Fitting a minibinder to a Leuconostoc fallax amidase

A surface that mixes exposed hydrocarbon with charged and polar groups poses a double problem: a binder must displace water from the greasy parts without leaving the polar ones unpaired. The target here, a permuted papain-like amidase of the YaeF/Yiix C92 family from Leuconostoc fallax, presented such a surface to a 67-residue helical minibinder. All structures and outcomes were predicted computationally, and none was tested by experiment.

Target sequence: MSISSYHNGDLLFVQASQQPLSQMIAQSTQNQTTVNVNYTHVAILEKSHDNFFVMHATHNKGCIRQKLTDFLHDQDTNVDVYRLCQKKLNYDTIINRAKALLGSPYNTSFDPDEPGYYCSSFIYEIFKPEHFFNLIPMQFGPRNTVLPDWKRYYALLHLPIPNGKLGNNPNSLLQDQRFQLISQIRI

Starting binder sequence: QEEELDLSDLSFEELKELAIILIEHYRRNGGANPPDVERLRKKAEKSGTAAELAEILKLAMDMFSRR

Modelled complex:
Amino acid sequence: MSISSYHNGDLLFVQASQQPLSQMIAQSTQNQTTVNVNYTHVAILEKSHDNFFVMHATHNKGCIRQKLTDFLHDQDTNVDVYRLCQKKLNYDTIINRAKALLGSPYNTSFDPDEPGYYCSSFIYEIFKPEHFFNLIPMQFGPRNTVLPDWKRYYALLHLPIPNGKLGNNPNSLLQDQRFQLISQIRI
Amino acid sequence: QEEELDLSDLSFEELKELAIILIEHYRRNGGANPPDVERLRKKAEKSGTAAELAEILKLAMDMFSRR
């Protein structure tokens, strides 16, 4: 593991994996990539003395904090580390907002009217006072269609598909701000 | 369309991920007791076959369709 230059507030973007939810997200968000890589998960890095931790919303555990090494061990695809180019951020405050959300449930519906957070809405929320990220109409397929896997997903939940409601995804976060690529971690 | 869901084309890994997602969703939003849901989640995590996971998934759907 090569983490020699990481800072508080660095964002860990996980490339699309073979996992079903990752593939469904990738298929719905691939037209929003700006770096020729399709990301389907995002987390925030905390540096605490000589230790590194990651906070993120996970589909199986909700909003958690874990050691960076455990986070990387859980991934089956590459993780790209990005840093906001903005110099005047109070990352201690942002990290404290992330800690205040720990224990919150995962928003399995992706519907903004439902409680909890999905990976990129967790990041949106902790940066919300700085107004760094935008919400966009969610799409669940090309040309206002809904891909069959998403139809099955929402049928399982007994919920309407929140097509067109405002949300975000990891790729849209990279469109909303200027980032510096710090590292690419091969898994 | 509120037909019985067809799960036959899903792999073991797909069924496991969907089972965990569904169970967590119902834990948050359903009327089922948290201990019953937690037991079902642990059963899904320990399952080693697609047949076990499909059964767990159908049990979860049935549990929360009575909300």

In the starting model, the binder's first helix made most of the contacts, reaching from target P20 and L21 across Y153, L156 and L157 to P105 and T108. Each trial modified the best design so far.

The first trial, R28N/N29R, changed the end of helix 1 and the following loop, where R28 lay against target P105 and N29 only grazed target E114. The pair was predicted to be advantageous and was carried forward. N28 kept the proline contact, and R29 formed a salt bridge with E114. Elsewhere, binder R41 gained a hydrogen bond to the backbone of target N60, while binder L22 left target L157. The new charge pair was a likely cause, although neither change was tested alone.

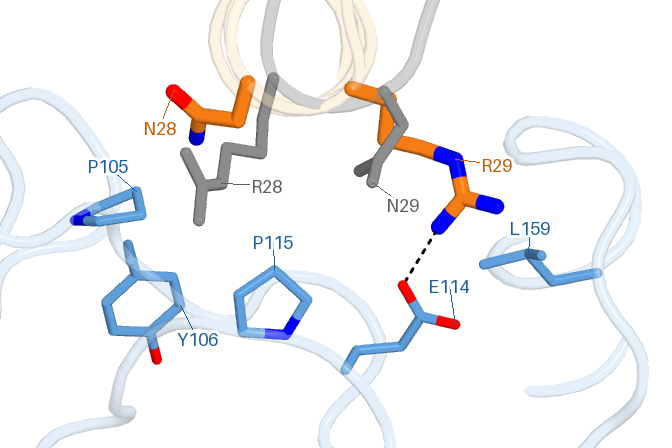
R28N/N29R near target P105, Y106 and E114, with old side chains gray, new ones orange and target residues blue. Here and below, any dashes link polar atoms that lie close in one sampled model; the description keeps to bonds found in a majority of the models.

Q1S/S65A altered residues at the binder's two ends, neither in steady contact with the target. Predicted affinity stayed about the same, and the changes were not kept. A65 brushed target H158, binder Y26 lost its hydrogen bond to that histidine, and binder L18 reached target Y153. These shifts apparently mattered little or cancelled.

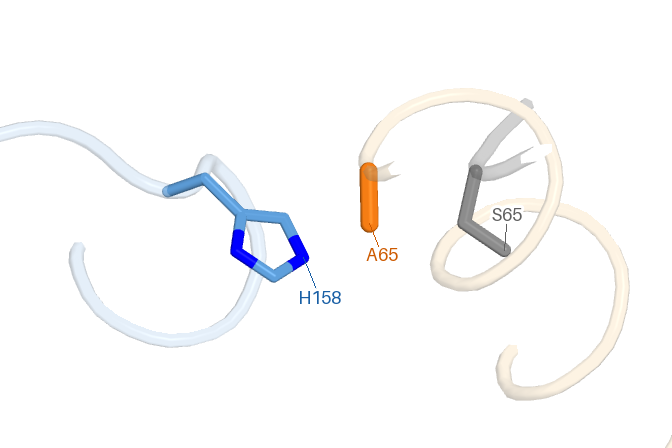
S65A beside target H158.

The third trial was E13Y/E17R/M61L. In helix 1, E13 skimmed target P20, while E17 rested on target P20, L21 and H59 and hydrogen-bonded to the L21 backbone. M61, in helix 3, met target L156. The combination was computed to be unfavorable. Y13 had no steady partner, L61 still met L156, and R17 retained only H59. An arginine side chain cannot accept a hydrogen bond from a backbone amide, which may explain part of the loss.

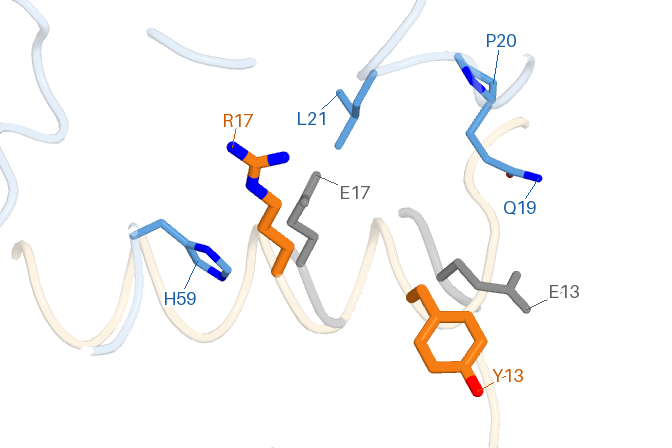
E17R and E13Y with target P20, L21 and H59.

L7I/L10F/Y26H involved three loop residues: L7 lightly touched target R152, L10 packed against it, and Y26 hydrogen-bonded to target H158. Predicted affinity decreased sharply. The binder could no longer be placed with confidence, so no contacts were available to explain the result.

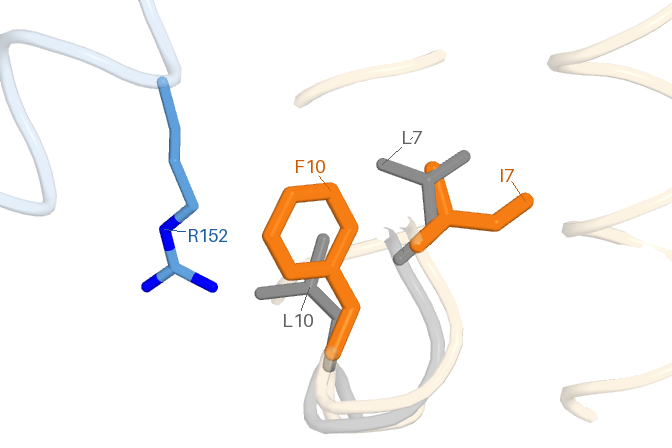
L10F and L7I near target R152.

In L10Y/E17G/L18M, the replaced residues had contacted target R152, the target's P20, L21 and H59 patch, and target L156, respectively. This set was predicted to be severely damaging. No reliable binding arrangement emerged. Glycine removes the hydrogen-bonding side chain and tends to destabilize helices, but its effect could not be separated from those of the other changes.

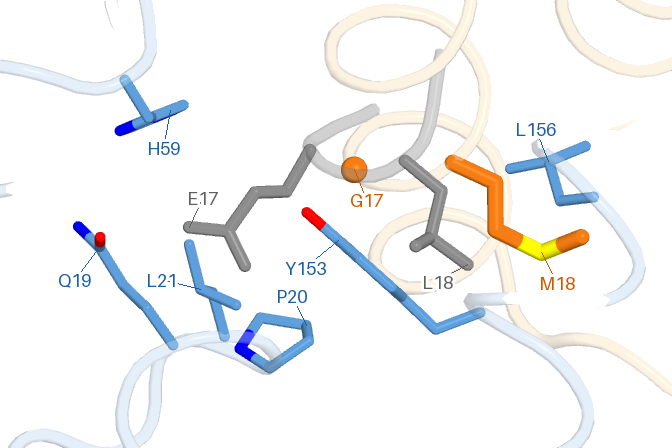
E17G and L18M with target P20, L21, H59, Y153 and L156.

Next came L5F/L7W/I21V. In the N-terminal loop, L5 covered target A155 and L156 and L7 grazed target R152; in helix 1, I21 sat among target H59, T108 and Y153. Predicted affinity decreased. W7 took over contact with L156, but F5 only brushed R152, and the shorter V21 no longer reached H59. A looser hydrophobic fit was a plausible reason.

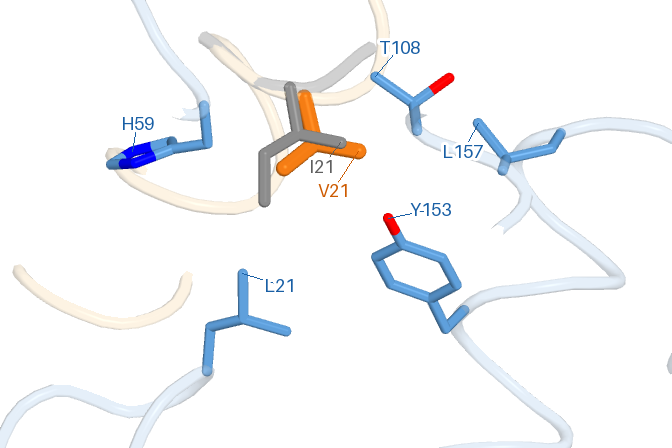
I21V among target H59, T108 and Y153.

D9F/E14M/R29E replaced three charged residues. D9 and R29 formed salt bridges with target R152 and E114, respectively, and E14 lay against target P20. The result was computed to be unfavorable. The binder adopted a different pose, with F9 just touching target Q139, M14 against target F110 and M138, and E29 without a steady partner. Losing both salt bridges may have removed interactions that oriented it.

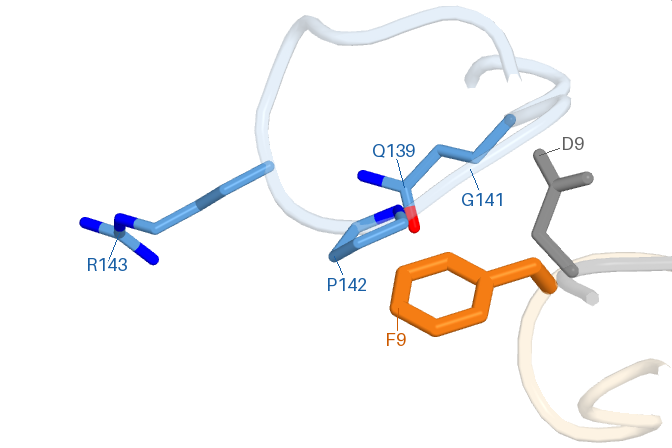
D9F near target Q139, P142 and R143, with the old binder laid onto the new pose.

The eighth trial combined K16L/E17Q/R41H. K16 had no steady target contact, whereas E17 and the helix 2 residue R41 hydrogen-bonded to the target backbone at L21 and N60, respectively. Together the changes were predicted to be damaging. Q17 preserved its hydrogen bond but left target H59, and neither L16 nor H41 engaged the target. The lost N60 bond was one possible cause.

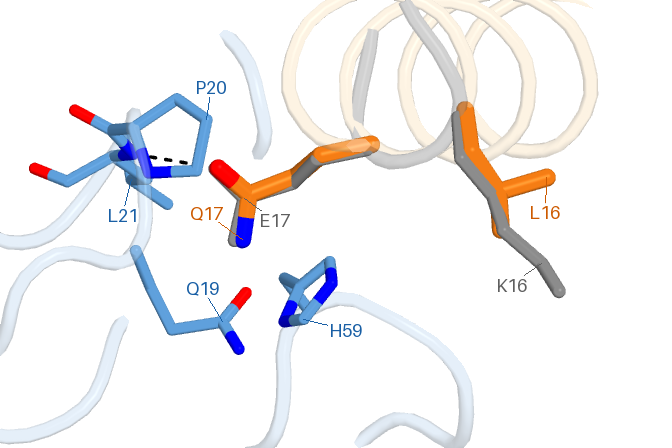
E17Q and K16L with target P20, L21 and H59.

I21H/E24Y changed successive turns of helix 1, where I21 contacted target H59, T108 and Y153, and E24 lay at the edge of target H59 and N60. A large decrease in predicted affinity followed, and the binder's position became uncertain. Burying a polar histidine in place of isoleucine could have been costly, as could the tyrosine's bulk, but no contacts could confirm either idea.

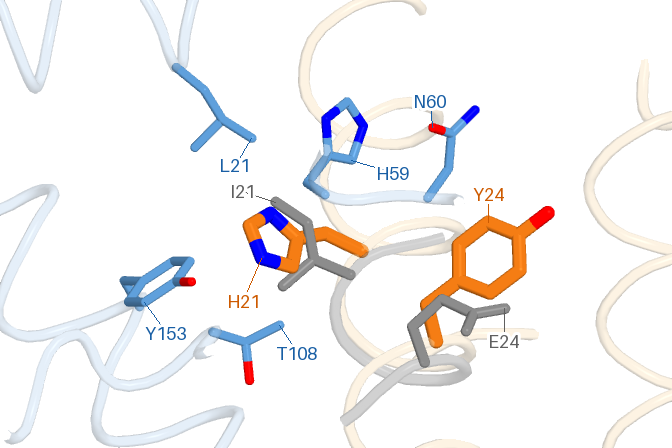
I21H/E24Y near target H59, N60, T108 and Y153.

E17Q/S65A revisited the glutamate on target P20, L21 and H59, along with a helix 3 serine that lacked a steady partner. The pair was predicted to be tolerated, with no gain, and was not retained. Q17 again lost H59 but kept the L21 backbone bond, and A65 brushed target H158. Position 17 thus seemed to need a hydrogen-bond acceptor more than a negative charge, pointing to K16L or R41H as the source of the eighth trial's loss.

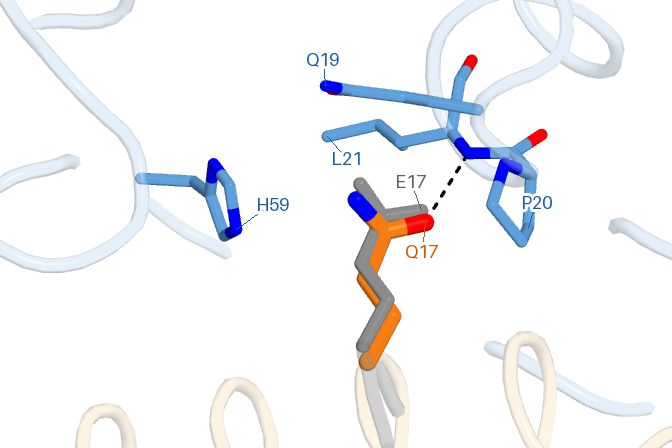
E17Q beside target Q19, P20, L21 and H59.

Before L10M/L18M/H25N, L10 rested on target R152 and L18 on target L156, while H25 hydrogen-bonded to target T108 and also touched target L157 and L159. Predicted affinity increased, making this the best design so far. M10 now spanned R152 and L156, M18 reached target Y153, L156 and L157, and N25 kept the T108 bond and L157 contact. Flexible methionines may have followed the hydrophobic surface more closely, though the credit belonged to the set. L18M alone was therefore unlikely to explain the fifth trial.

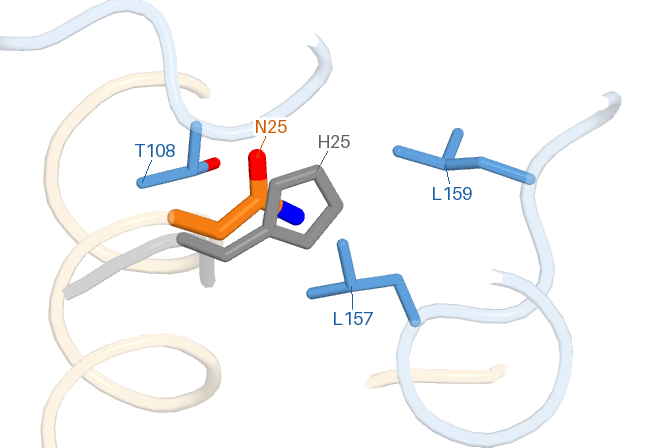
H25N with target T108, L157 and L159.

E13R/E17I/L22M lay wholly in helix 1, where the old residues touched target P20, target P20 and L21, and target L157, respectively. The variant was computed to be unfavorable. The binder shifted: R13 paired with target D149, I17 met target P20 and M24, and M22 spread over target Y153, L156 and L157. These contacts apparently did not repay the losses, including the backbone hydrogen bond that isoleucine's side chain cannot make.

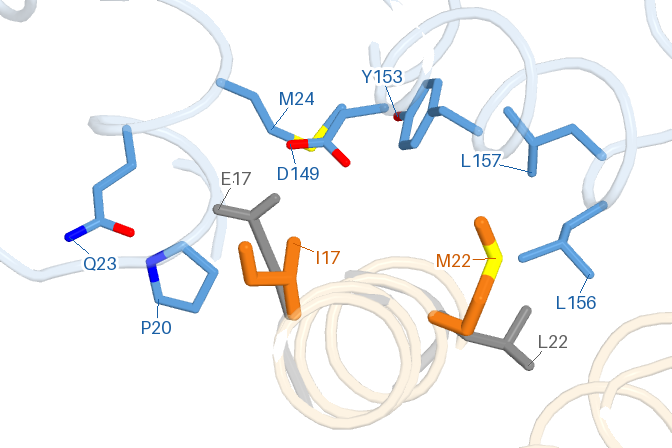
E17I and L22M near target P20, M24, Y153, L156 and L157, with the old binder laid onto the new pose.

In P34D/L57A/S65A, the loop residue P34 had no steady target contact, while in helix 3, L57 leaned on target L156 and S65 grazed target H158. The changes were computed to be favorable and were carried forward. None of the new side chains steadily touched the target, although binder L7 now settled against L156. The contacts did not clearly explain the gain.

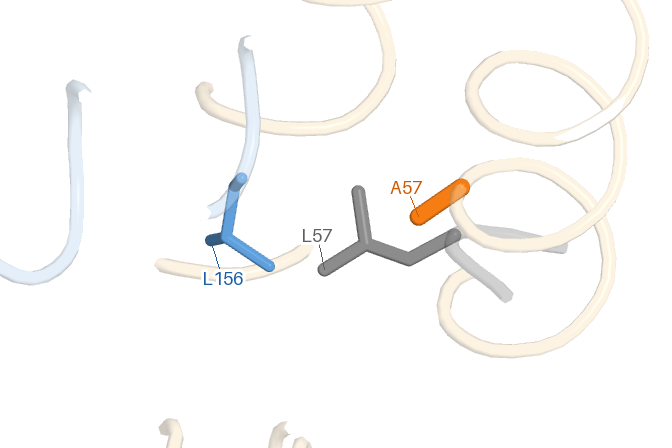
L57A beside target L156.

D9P/A54Q changed a loop residue and a helix 3 residue, neither of which had a steady target partner at this stage. Predicted affinity was essentially unchanged, and the best design so far stood. The new residues made no lasting contact either, consistent with positions outside the interface.

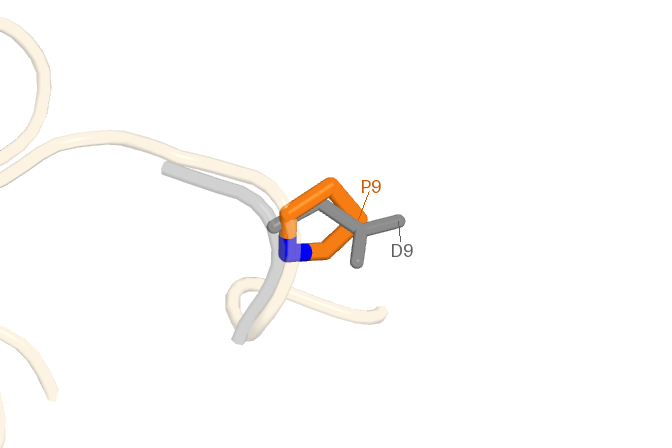
D9P, with no target residue close enough to be drawn.

L5A/E17K/E45Q replaced the leucine on target A155 and L156, the glutamate on target P20, L21 and H59, and a helix 2 glutamate with no steady contact. This was predicted to be damaging. A5 kept only L156, K17 kept only H59, and Q45 remained unengaged. Like arginine, lysine lost the backbone hydrogen bond, a probable contributor alongside the reduced packing at position 5.

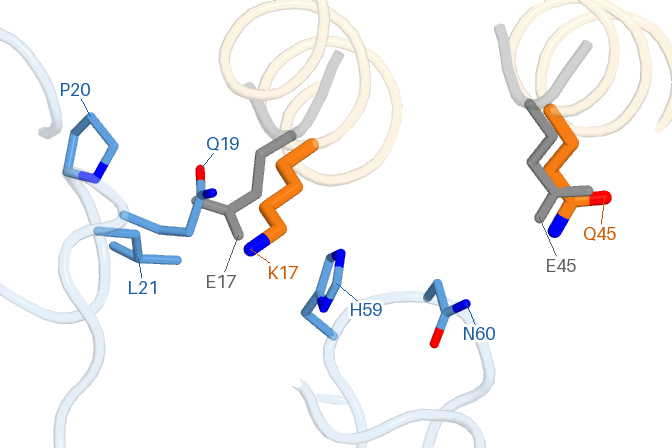
E17K and E45Q with target P20, L21, H59 and N60.

The best design overall combined R28N/N29R, L10M/L18M/H25N and P34D/L57A/S65A. It was computed to be far more favorable than the start, with a confidently modelled interface.

Final binder sequence: QEEELDLSDMSFEELKEMAIILIENYRNRGGANDPDVERLRKKAEKSGTAAELAEIAKLAMDMFARR

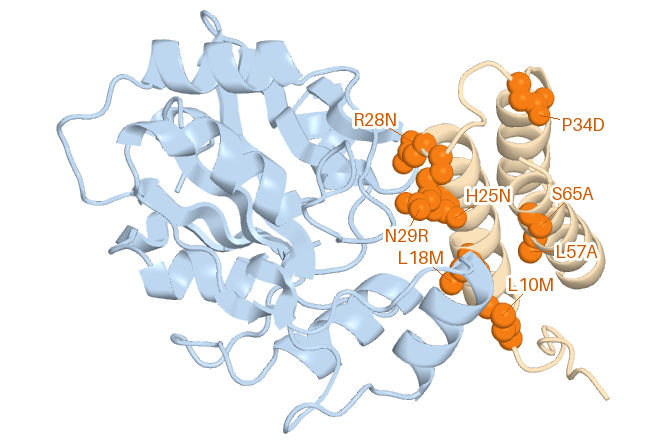
The final complex, with the target pale blue, the binder pale orange and side chains that differ from the start as orange spheres.

The predictions favored a binder that surrounded target L156 and its neighbors Y153 and L157 with leucine and methionine, supplied by binder L5, L7, M10, M18, L22 and M61, while binder I21 fitted among target H59, T108 and Y153. Polar contacts flanked this core. On one side, binder position 17 favored glutamate, or tolerated glutamine, as an acceptor for the target L21 backbone, and binder E14 paired with target R152. On the other, binder N25 and N28 ended up hydrogen-bonded to the backbones of target L157 and Y106, and binder R29 paired with target E114.

The changes to avoid were all tested in combination, so their individual costs remained uncertain. The predictions disfavored designs with a positive, aliphatic or absent side chain at binder position 17, a smaller or polar residue at 21, aromatic rings at 5, 7 or 10, or a negative charge at 29.